# Shaping a minibinder against a TfoX N-terminal domain-containing protein

The binder covers a methionine-rich surface of its target, a TfoX N-terminal domain-containing protein. Strands and neighbouring loops form a hydrophobic patch there, bordered by charged side chains. The 86-residue minibinder meets it mainly with helix 4, supported by helices 1, 2 and 5.

Target sequence: MAYDNFLADRIRLCLKEKHISFEEKKMMGGLCFMVEDKMCVGVVKDNLMARIDPDIYDKALQKKGCREMDFTGRPMKGFVFVEPEGIDLDQDLNYWIQLCLKYNPKAKSSKKKQP

Starting binder sequence: QPPHVSDKRAEELALRFFDAVLKDDDKAARSAFEAMKREGVSSEQFRAAALEQGNQEALDLGLFSAVREGPEAKDIGRVLYEVLNQ

This is the structural model for those sequences.
């Protein structure tokens, strides 16, 4: 009940077709897809959660079904929800996943490496 | 506001939370989150613990957990977002 398993399957297929290695983490009833040990894309109820380049955030919000992630009381640039109408078509889901994958290598902590 | 916990207690609770999310232990993560809220761990105390944590996976999963909890986790979510995007 915590997340849409059909959407999760669509994400799995998309990532596998692109030959992306990923892990799935279930947290607080959501599902998070980790790529290179970083949060990439997730499922929260029936919404896609997408981590995208902050530089394209304002443009992304203009797309059908895309909404701010604003639970902190301020915009969280680079993090969006996409409602079902924005990901109903496989090509629309693929669009968001590609944006997430493009950003993922850039998403890094400022913490130093450990041996 | 609730009574302040010591910095040592706040760090202990925050580390429990991060350890639980790394282990994919949803029950332990919820318990630690609720303990931090109940005992009044401040945003400043949580930030200090997050900065000491060097594990990007733990920070990312902590943020995802806060997203899932919504408004009840707004302070934790804001801190984690800021730490991850500094």
């Amino acid at each position: 009940m915590a997340y849409d398993n059909f959407l999760a399957d669509r994400i799995r297929l998309c990532l596998k077709e692109k030959h992306i290695s990923f892990e799935e983490k279930k947290m607080m009833g959501g599902l998070c897809f980790m790529v290179e040990d970083k949060m990439c894309v997730g499922v929260v109820k029936d919404n896609l959660m997408a981590r995208i380049d902050p530089d394209i955030y304002d443009k992304a919000l203009q797309k059908k079904g895309c909404r701010e992630m604003d639970f902190t009381g301020r915009p969280m640039k680079g993090f969006v929800f996409v409602e079902p109408e924005g990901i109903d078509l496989d090509q629309d889901l693929n669009y968001w996943i590609q944006l997430c994958l493009k950003y993922n290598p850039k998403a890094k902590s400022s913490k130093k490496k450990q041996p | 506001q609730p009574p302040h916990v010591s910095d040592k207690r706040a760090e202990e609770l925050a580390l429990r939370f991060f350890d639980a999310v790394l282990k994919d232990d949803d029950k332990a993560a919820r318990s630690a989150f609720e303990a931090m809220k109940r005992e009044g761990v401040s945003s400043e105390q949580f930030r200090a613990a997050a900065l000491e944590q060097g594990n990007q996976e733990a920070l990312d999963l902590g943020l995802f957990s806060a997203v899932r909890e919504g408004p009840e986790a707004k302070d934790i979510g804001r801190v984690l977002y800021e730490v991850l995007n500094q």

All structures and outcomes here are computed predictions about the interface, not measurements. Each variant is compared with the template, meaning the best design so far, and every change is in the binder.

## 1. Leu63Phe

Binder Leu63, in helix 4, rests against target Met39, Met76 and Phe79. Does Leu63Phe reduce the binder's predicted hold?

Result: No, the predicted hold becomes firmer. Phe63 keeps those partners and also reaches target Met69, so the larger ring probably fills this hydrophobic pocket better. The change is kept.

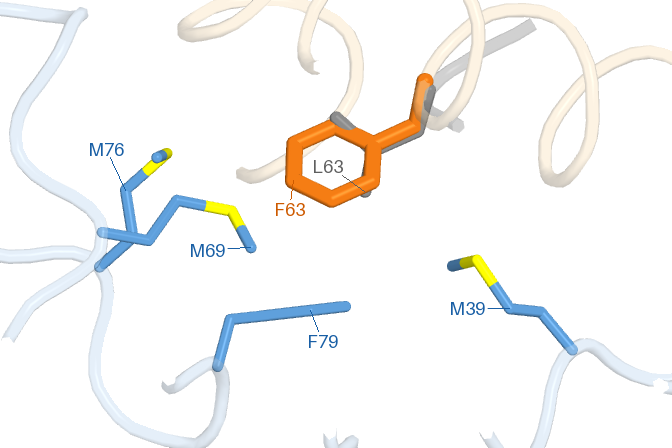
Leu63Phe with target Met39, Met69, Met76 and Phe79, showing the old side chain in gray, the new one in orange and target residues in blue. Each close-up shows one of several predicted models, with close polar atoms joined by dashes; some don't hold up in repeat predictions, and the text doesn't count them.

## 2. Arg30Val/Pro71Val

Binder Arg30, in helix 2, lies against target Met28, while binder Pro71, in a loop, grazes target Phe71. If we swap in Arg30Val/Pro71Val, does the modelled hold differ?

Result: Yes, it is far weaker, and the template stays. No reliable bound arrangement emerges. Losing the cover over Met28 or the stiffness of proline could matter, but the effects cannot be separated.

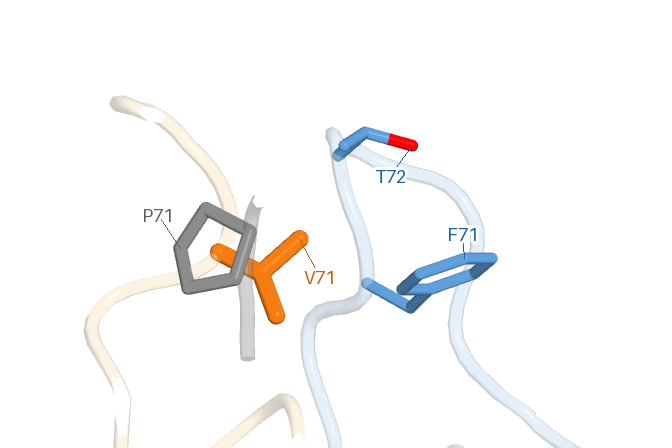
Pro71Val beside target Phe71 and Thr72.

## 3. Glu69Asp

In the template, Glu69 of helix 4 only brushes target Met28. Briefly: Glu69Asp and predicted binding?

Result: No appreciable effect, so the template stays. The shorter aspartate has no consistent target partner, and binder Val21 and Arg68 lose some packing. Position 69 seems peripheral.

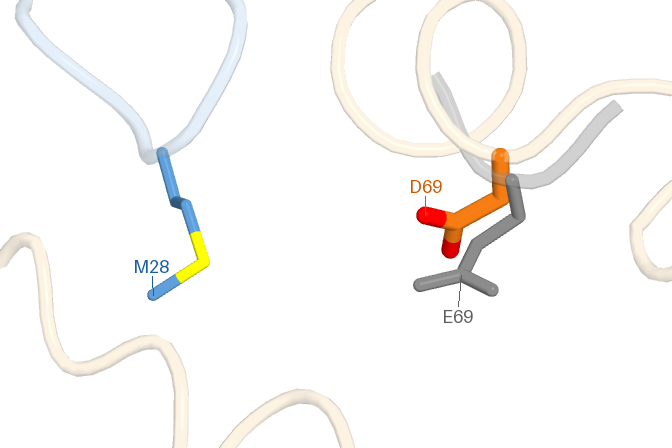
Glu69Asp near target Met28.

## 4. Val21Ser

Binder Val21, in helix 1, sits against target Met27. If Val21Ser were the only difference from the template, would predicted binding remain the same?

Result: No, it is expected to decrease, and valine stays. Serine hardly reaches Met27, although binder Leu61 now meets target Met27 and Cys32. A small polar group is probably poor cover for methionine.

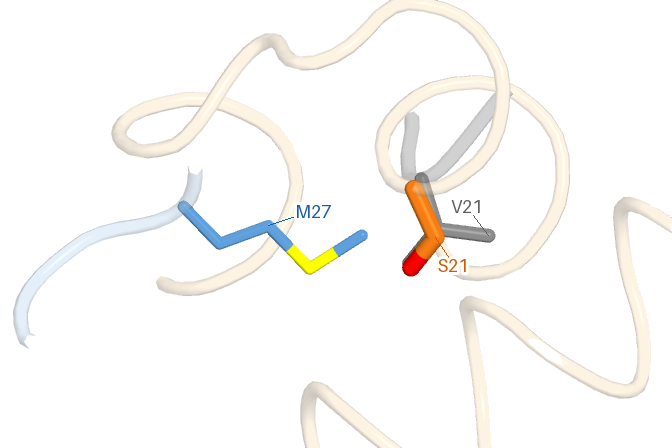
Val21Ser next to target Met27.

## 5. Leu84Ile

Binder Leu84, in helix 5, makes glancing contact with target Arg51. Rank Leu84Ile against the template: which is predicted to bind more strongly?

Result: The variant appears stronger in the prediction and becomes the template. Ile84 settles against target Phe79. Branching nearer the backbone may bring the same hydrophobic bulk closer to that ring.

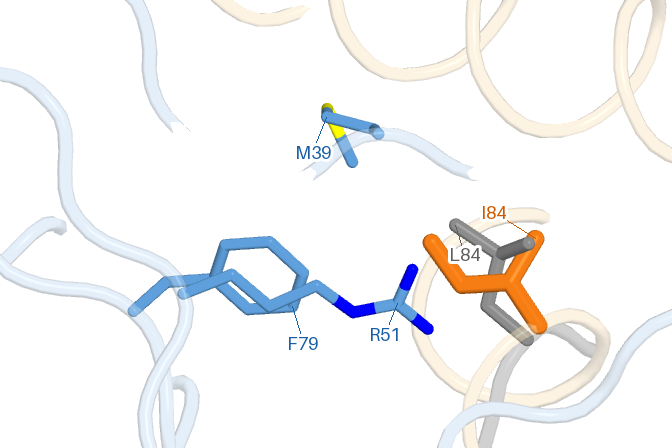
Leu84Ile with target Met39, Arg51 and Phe79.

## 6. Val21Phe

The template still carries Val21, the helix 1 neighbour of target Met27. Does Val21Phe reduce the binder's predicted hold?

Result: Yes, the predicted hold is greatly reduced, and valine stays. The binder cannot be placed with confidence. The ring may be too bulky; taken with serine, this suggests a site for a compact hydrophobic residue.

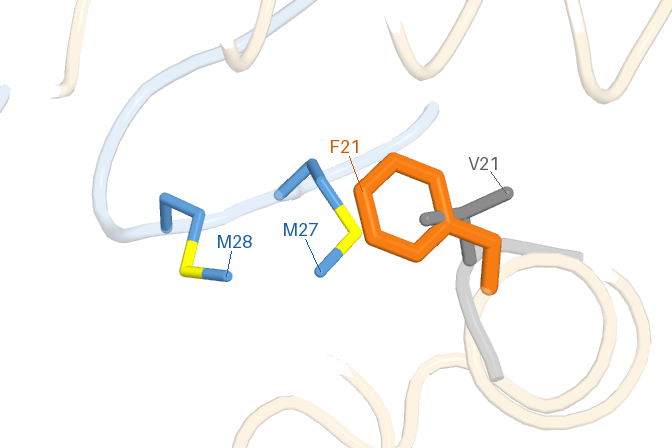
Val21Phe laid onto the template's pose, with target Met27 and Met28.

## 7. Phe63Met

Binder Phe63 extends from helix 4 to target Met39, Met69, Met76 and Phe79. If we swap in Phe63Met, does the modelled hold differ?

Result: Yes, it weakens sharply, so phenylalanine stays. Met63 retains only target Met76 and Phe79, while binder Asp26 and Ile84 also lose packing. A flexible chain apparently cannot fill the space as a broad, rigid ring does.

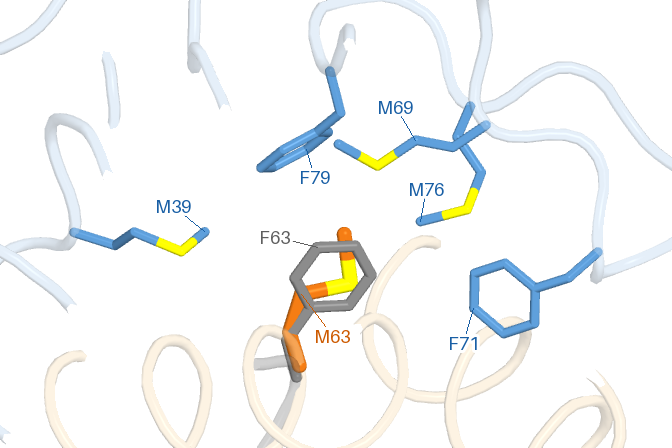
Phe63Met among target Met39, Met69, Phe71, Met76 and Phe79.

## 8. Gly54Ala/Arg68Glu

Binder Gly54, in a loop, skims target Ser110. Binder Arg68, in helix 4, hydrogen-bonds to the backbone of target Met28 and lies against Met28, Gly30 and Val44. Briefly: Gly54Ala/Arg68Glu and predicted binding?

Result: The pair severely impairs it, and neither change is kept. No dependable complex is predicted. Glutamate cannot donate arginine's hydrogen bond, and alanine might strain the loop, but either or both could be responsible.

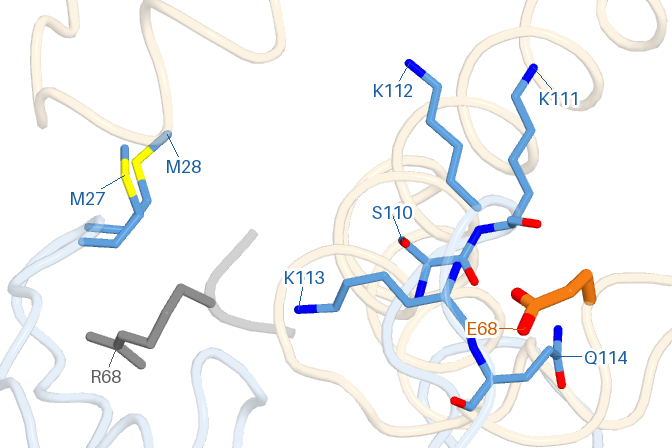
Arg68Glu laid onto the template's pose, with target Met27, Met28 and Ser110 through Gln114.

## 9. Asn85Met

Binder Asn85, in helix 5, lightly touches target Arg51, Phe79 and Tyr103. If Asn85Met were the only difference, would predicted binding remain the same?

Result: No, it is expected to increase, and the change is carried forward. Met85 nestles against target Pro54 and Phe79. Its longer, nonpolar chain likely suits these rings better than an amide does.

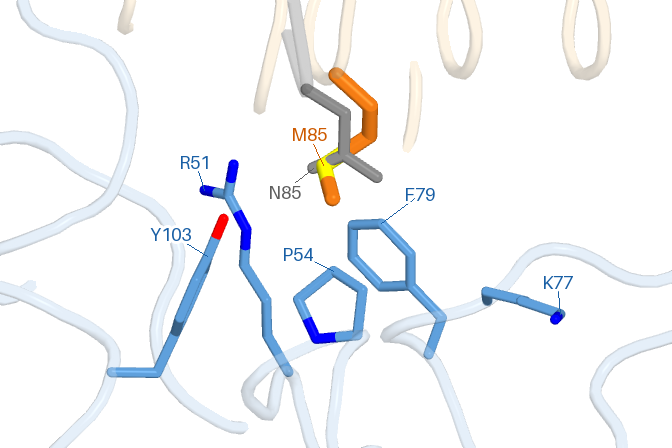
Asn85Met with target Arg51, Pro54, Lys77, Phe79 and Tyr103.

## 10. Phe64Trp

Binder Phe64, in helix 4, is surrounded by target Met27, Gly30, Leu31, Cys32, Met39, Val44 and Met49. Rank Phe64Trp against the template: which is predicted to bind more strongly?

Result: The template, by a wide margin, so it stays. The variant finds no convincing placement. Tryptophan is probably too large for a pocket that phenylalanine already fills.

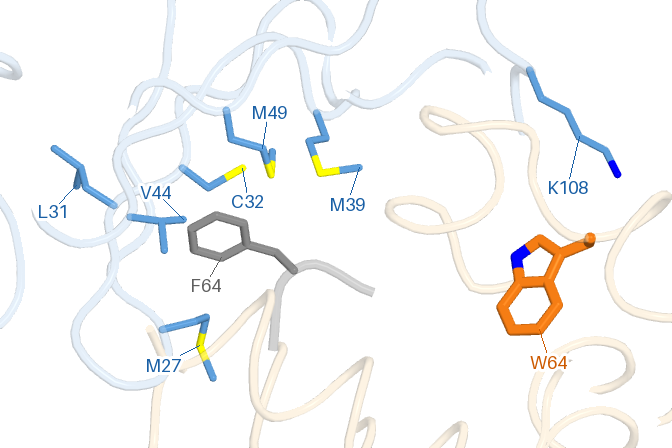
Phe64Trp laid onto the template's pose, with target residues including Met27, Cys32, Met39, Val44 and Met49.

## 11. Phe63Tyr

Binder Phe63, in helix 4, sits among target methionines and Phe79. Does Phe63Tyr, which adds a hydroxyl, reduce the predicted hold?

Result: Yes, the predicted hold drops steeply, and phenylalanine stays. The bound position becomes too uncertain to read contacts from. The hydroxyl may crowd the pocket or be buried without a hydrogen-bond partner.

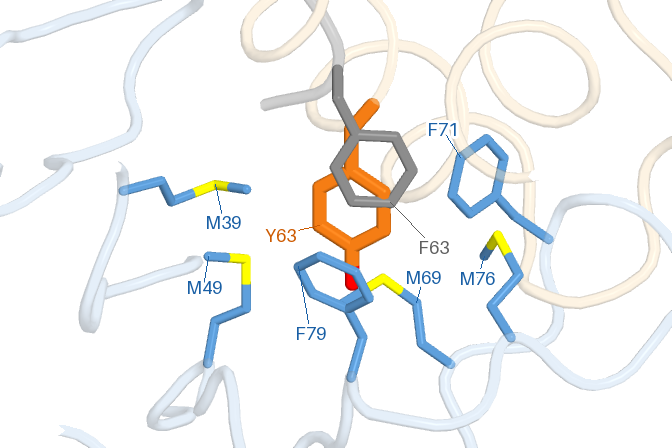
Phe63Tyr laid onto the template's pose, with target Met39, Met49, Met69, Phe71, Met76 and Phe79.

## 12. Ser65Ala

Binder Ser65, in helix 4, touches target Met28. If we swap in Ser65Ala, does the modelled hold differ?

Result: Yes, the binder is predicted to hold on better, and the change is kept. Ala65 meets target Met27 as well as Met28, and binder Phe63 and Val67 reach target Met49. Alanine's nonpolar character and preference for helices may both help.

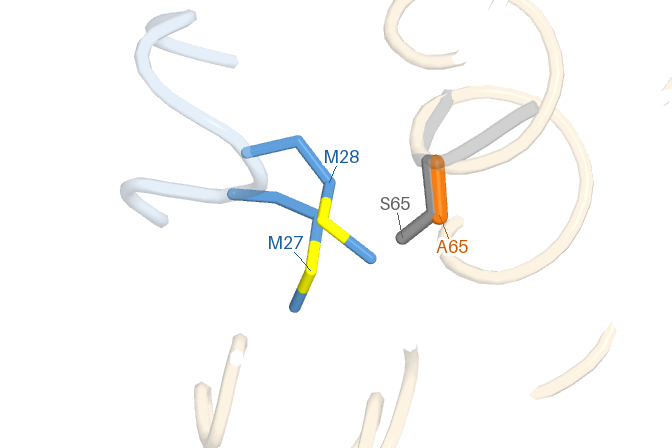
Ser65Ala beside target Met27 and Met28.

## 13. Phe63Ile

Binder Phe63, in helix 4, now contacts target Met39, Met49, Met69, Phe71, Met76 and Phe79. Briefly: Phe63Ile and predicted binding?

Result: The change impairs it and is dropped. Ile63 reaches only target Met39 and Phe79, and binder Gln56 and Met85 also lose contacts. The branched side chain seems too short to span the pocket.

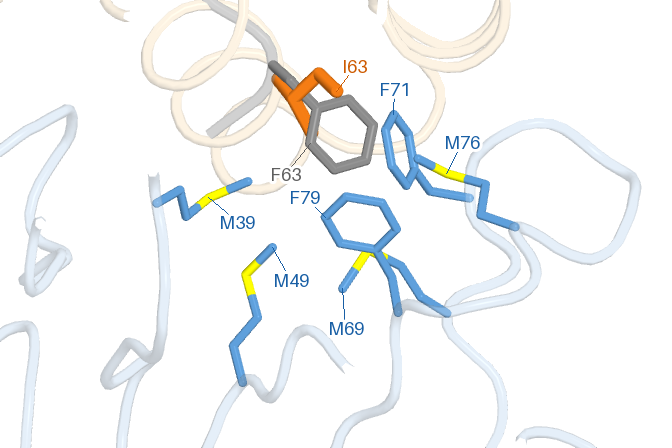
Phe63Ile among target Met39, Met49, Met69, Phe71, Met76 and Phe79.

## 14. Glu82Lys

Binder Glu82, in helix 5, is just within reach of target Arg74. If Glu82Lys were the only difference, would predicted binding remain the same?

Result: Yes, about the same, so the template stays. Lys82 puts a positive charge near Arg74; binder Met85 gains contacts, while binder Phe63 loses target Met39. These shifts may offset one another, or water may soften the repulsion.

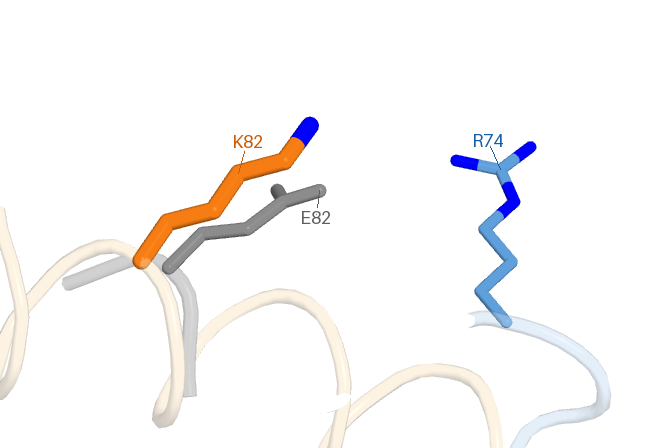
Glu82Lys near target Arg74.

## 15. Asp24Leu/Arg78Leu

Binder Asp24, in a loop, forms a salt bridge with target Lys25. Binder Arg78, in helix 5, lies against target Thr72 and the like-charged Arg74, and hydrogen-bonds to the backbone of target Pro75. Rank Asp24Leu/Arg78Leu against the template: which is predicted to bind more strongly?

Result: The variant is computed to be stronger, and both changes are kept. Leu24 covers target Lys25 and Met27, while Leu78 stays against Thr72 and Arg74. Added nonpolar contact and relief of repulsion may outweigh the lost polar bonds, though neither change is tested alone.

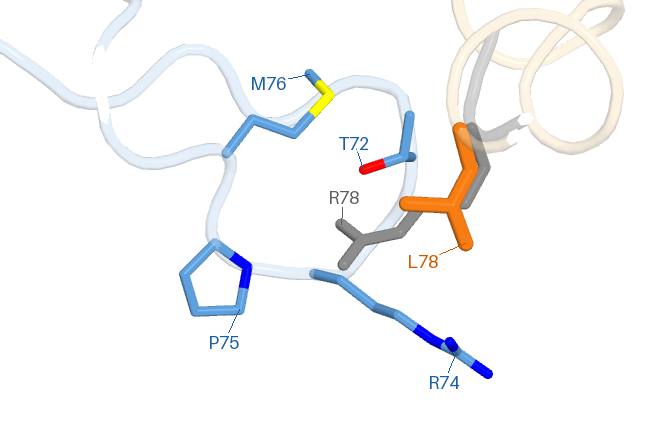
Arg78Leu with target Thr72, Arg74, Pro75 and Met76.

## 16. Arg68Gln

Binder Arg68, in helix 4, touches target Met28 and Val44 and hydrogen-bonds to the Met28 backbone. Does Arg68Gln reduce the predicted hold?

Result: No, the predicted hold is essentially unaffected, and the template stays. Gln68 reproduces both the hydrogen bond and the packing, suggesting that positive charge is unnecessary here.

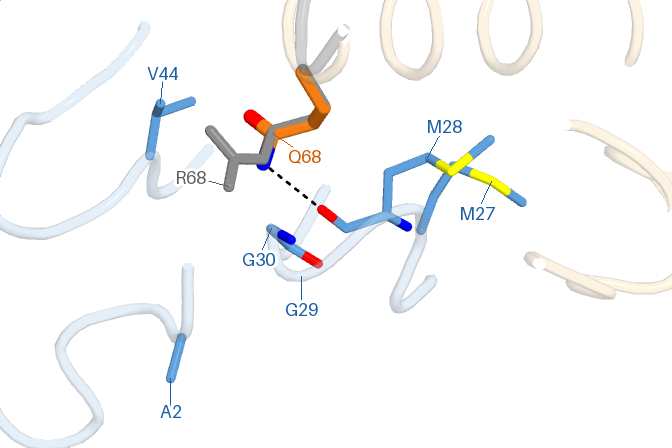
Arg68Gln with target Ala2, Met27, Met28, Gly29, Gly30 and Val44.

## 17. Arg68Tyr

The template retains Arg68 in helix 4, bonded to the backbone of target Met28 and resting on Met28 and Val44. If we swap in Arg68Tyr, does the modelled hold differ?

Result: Not really, so arginine stays. Tyr68 lacks the hydrogen bond but spreads over target Ala2, Met28, Gly29, Gly30 and Val44. That wider contact may compensate for the bond and for packing lost by binder Leu24, Phe63 and Ala65.

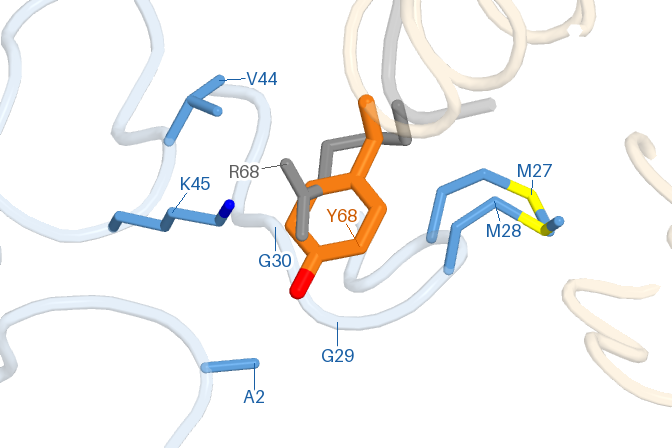
Arg68Tyr with target residues including Ala2, Met28, Gly29, Gly30 and Val44.

## The resulting design

The best design overall is variant 15, which carries Asp24Leu/Leu63Phe/Ser65Ala/Arg78Leu/Leu84Ile/Asn85Met. It is predicted to bind far better than the starting design, and its interface is modelled with confidence.

Final binder sequence: QPPHVSDKRAEELALRFFDAVLKLDDKAARSAFEAMKREGVSSEQFRAAALEQGNQEALDLGFFAAVREGPEAKDIGLVLYEVIMQ

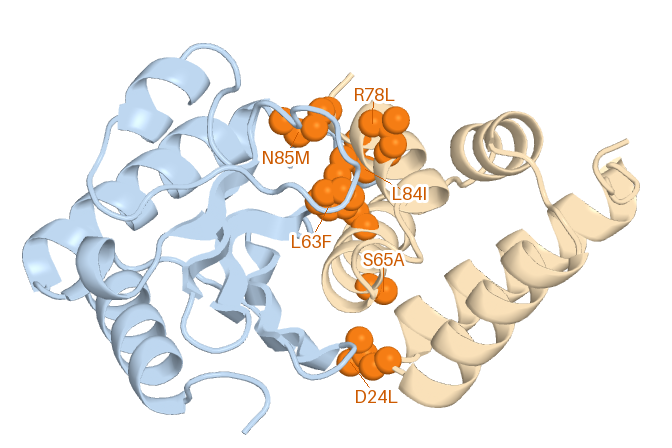
The whole final complex, with the target in pale blue, the binder in pale orange and side chains that differ from the start as orange spheres.

## What does this target want from a binder?

The predictions favor closely fitted hydrophobic side chains, centred on binder Phe63 and Phe64 in helix 4. Shape matters at both: phenylalanine outranks leucine, isoleucine, methionine and tyrosine at 63, and tryptophan at 64.

Around this core, they favor compact nonpolar residues, binder Val21 and Ala65, beside target Met27, and binder Ile84 and Met85 against target Phe79. Leucines at binder positions 24 and 78 are favored as a pair. Binder Glu57 and Asp60 form modelled salt bridges with target Lys25 and Arg51, respectively, and binder Tyr81 covers target Met76 and Phe79, though no variant tests these positions.

There is more freedom at the rim, where the binder tolerates glutamine or tyrosine at 68, aspartate at 69 and lysine at 82. The predictions argue against serine or a bulky ring at 21, an aliphatic chain or added hydroxyl at 63, a larger ring at 64, and the combinations Arg30Val/Pro71Val and Gly54Ala/Arg68Glu.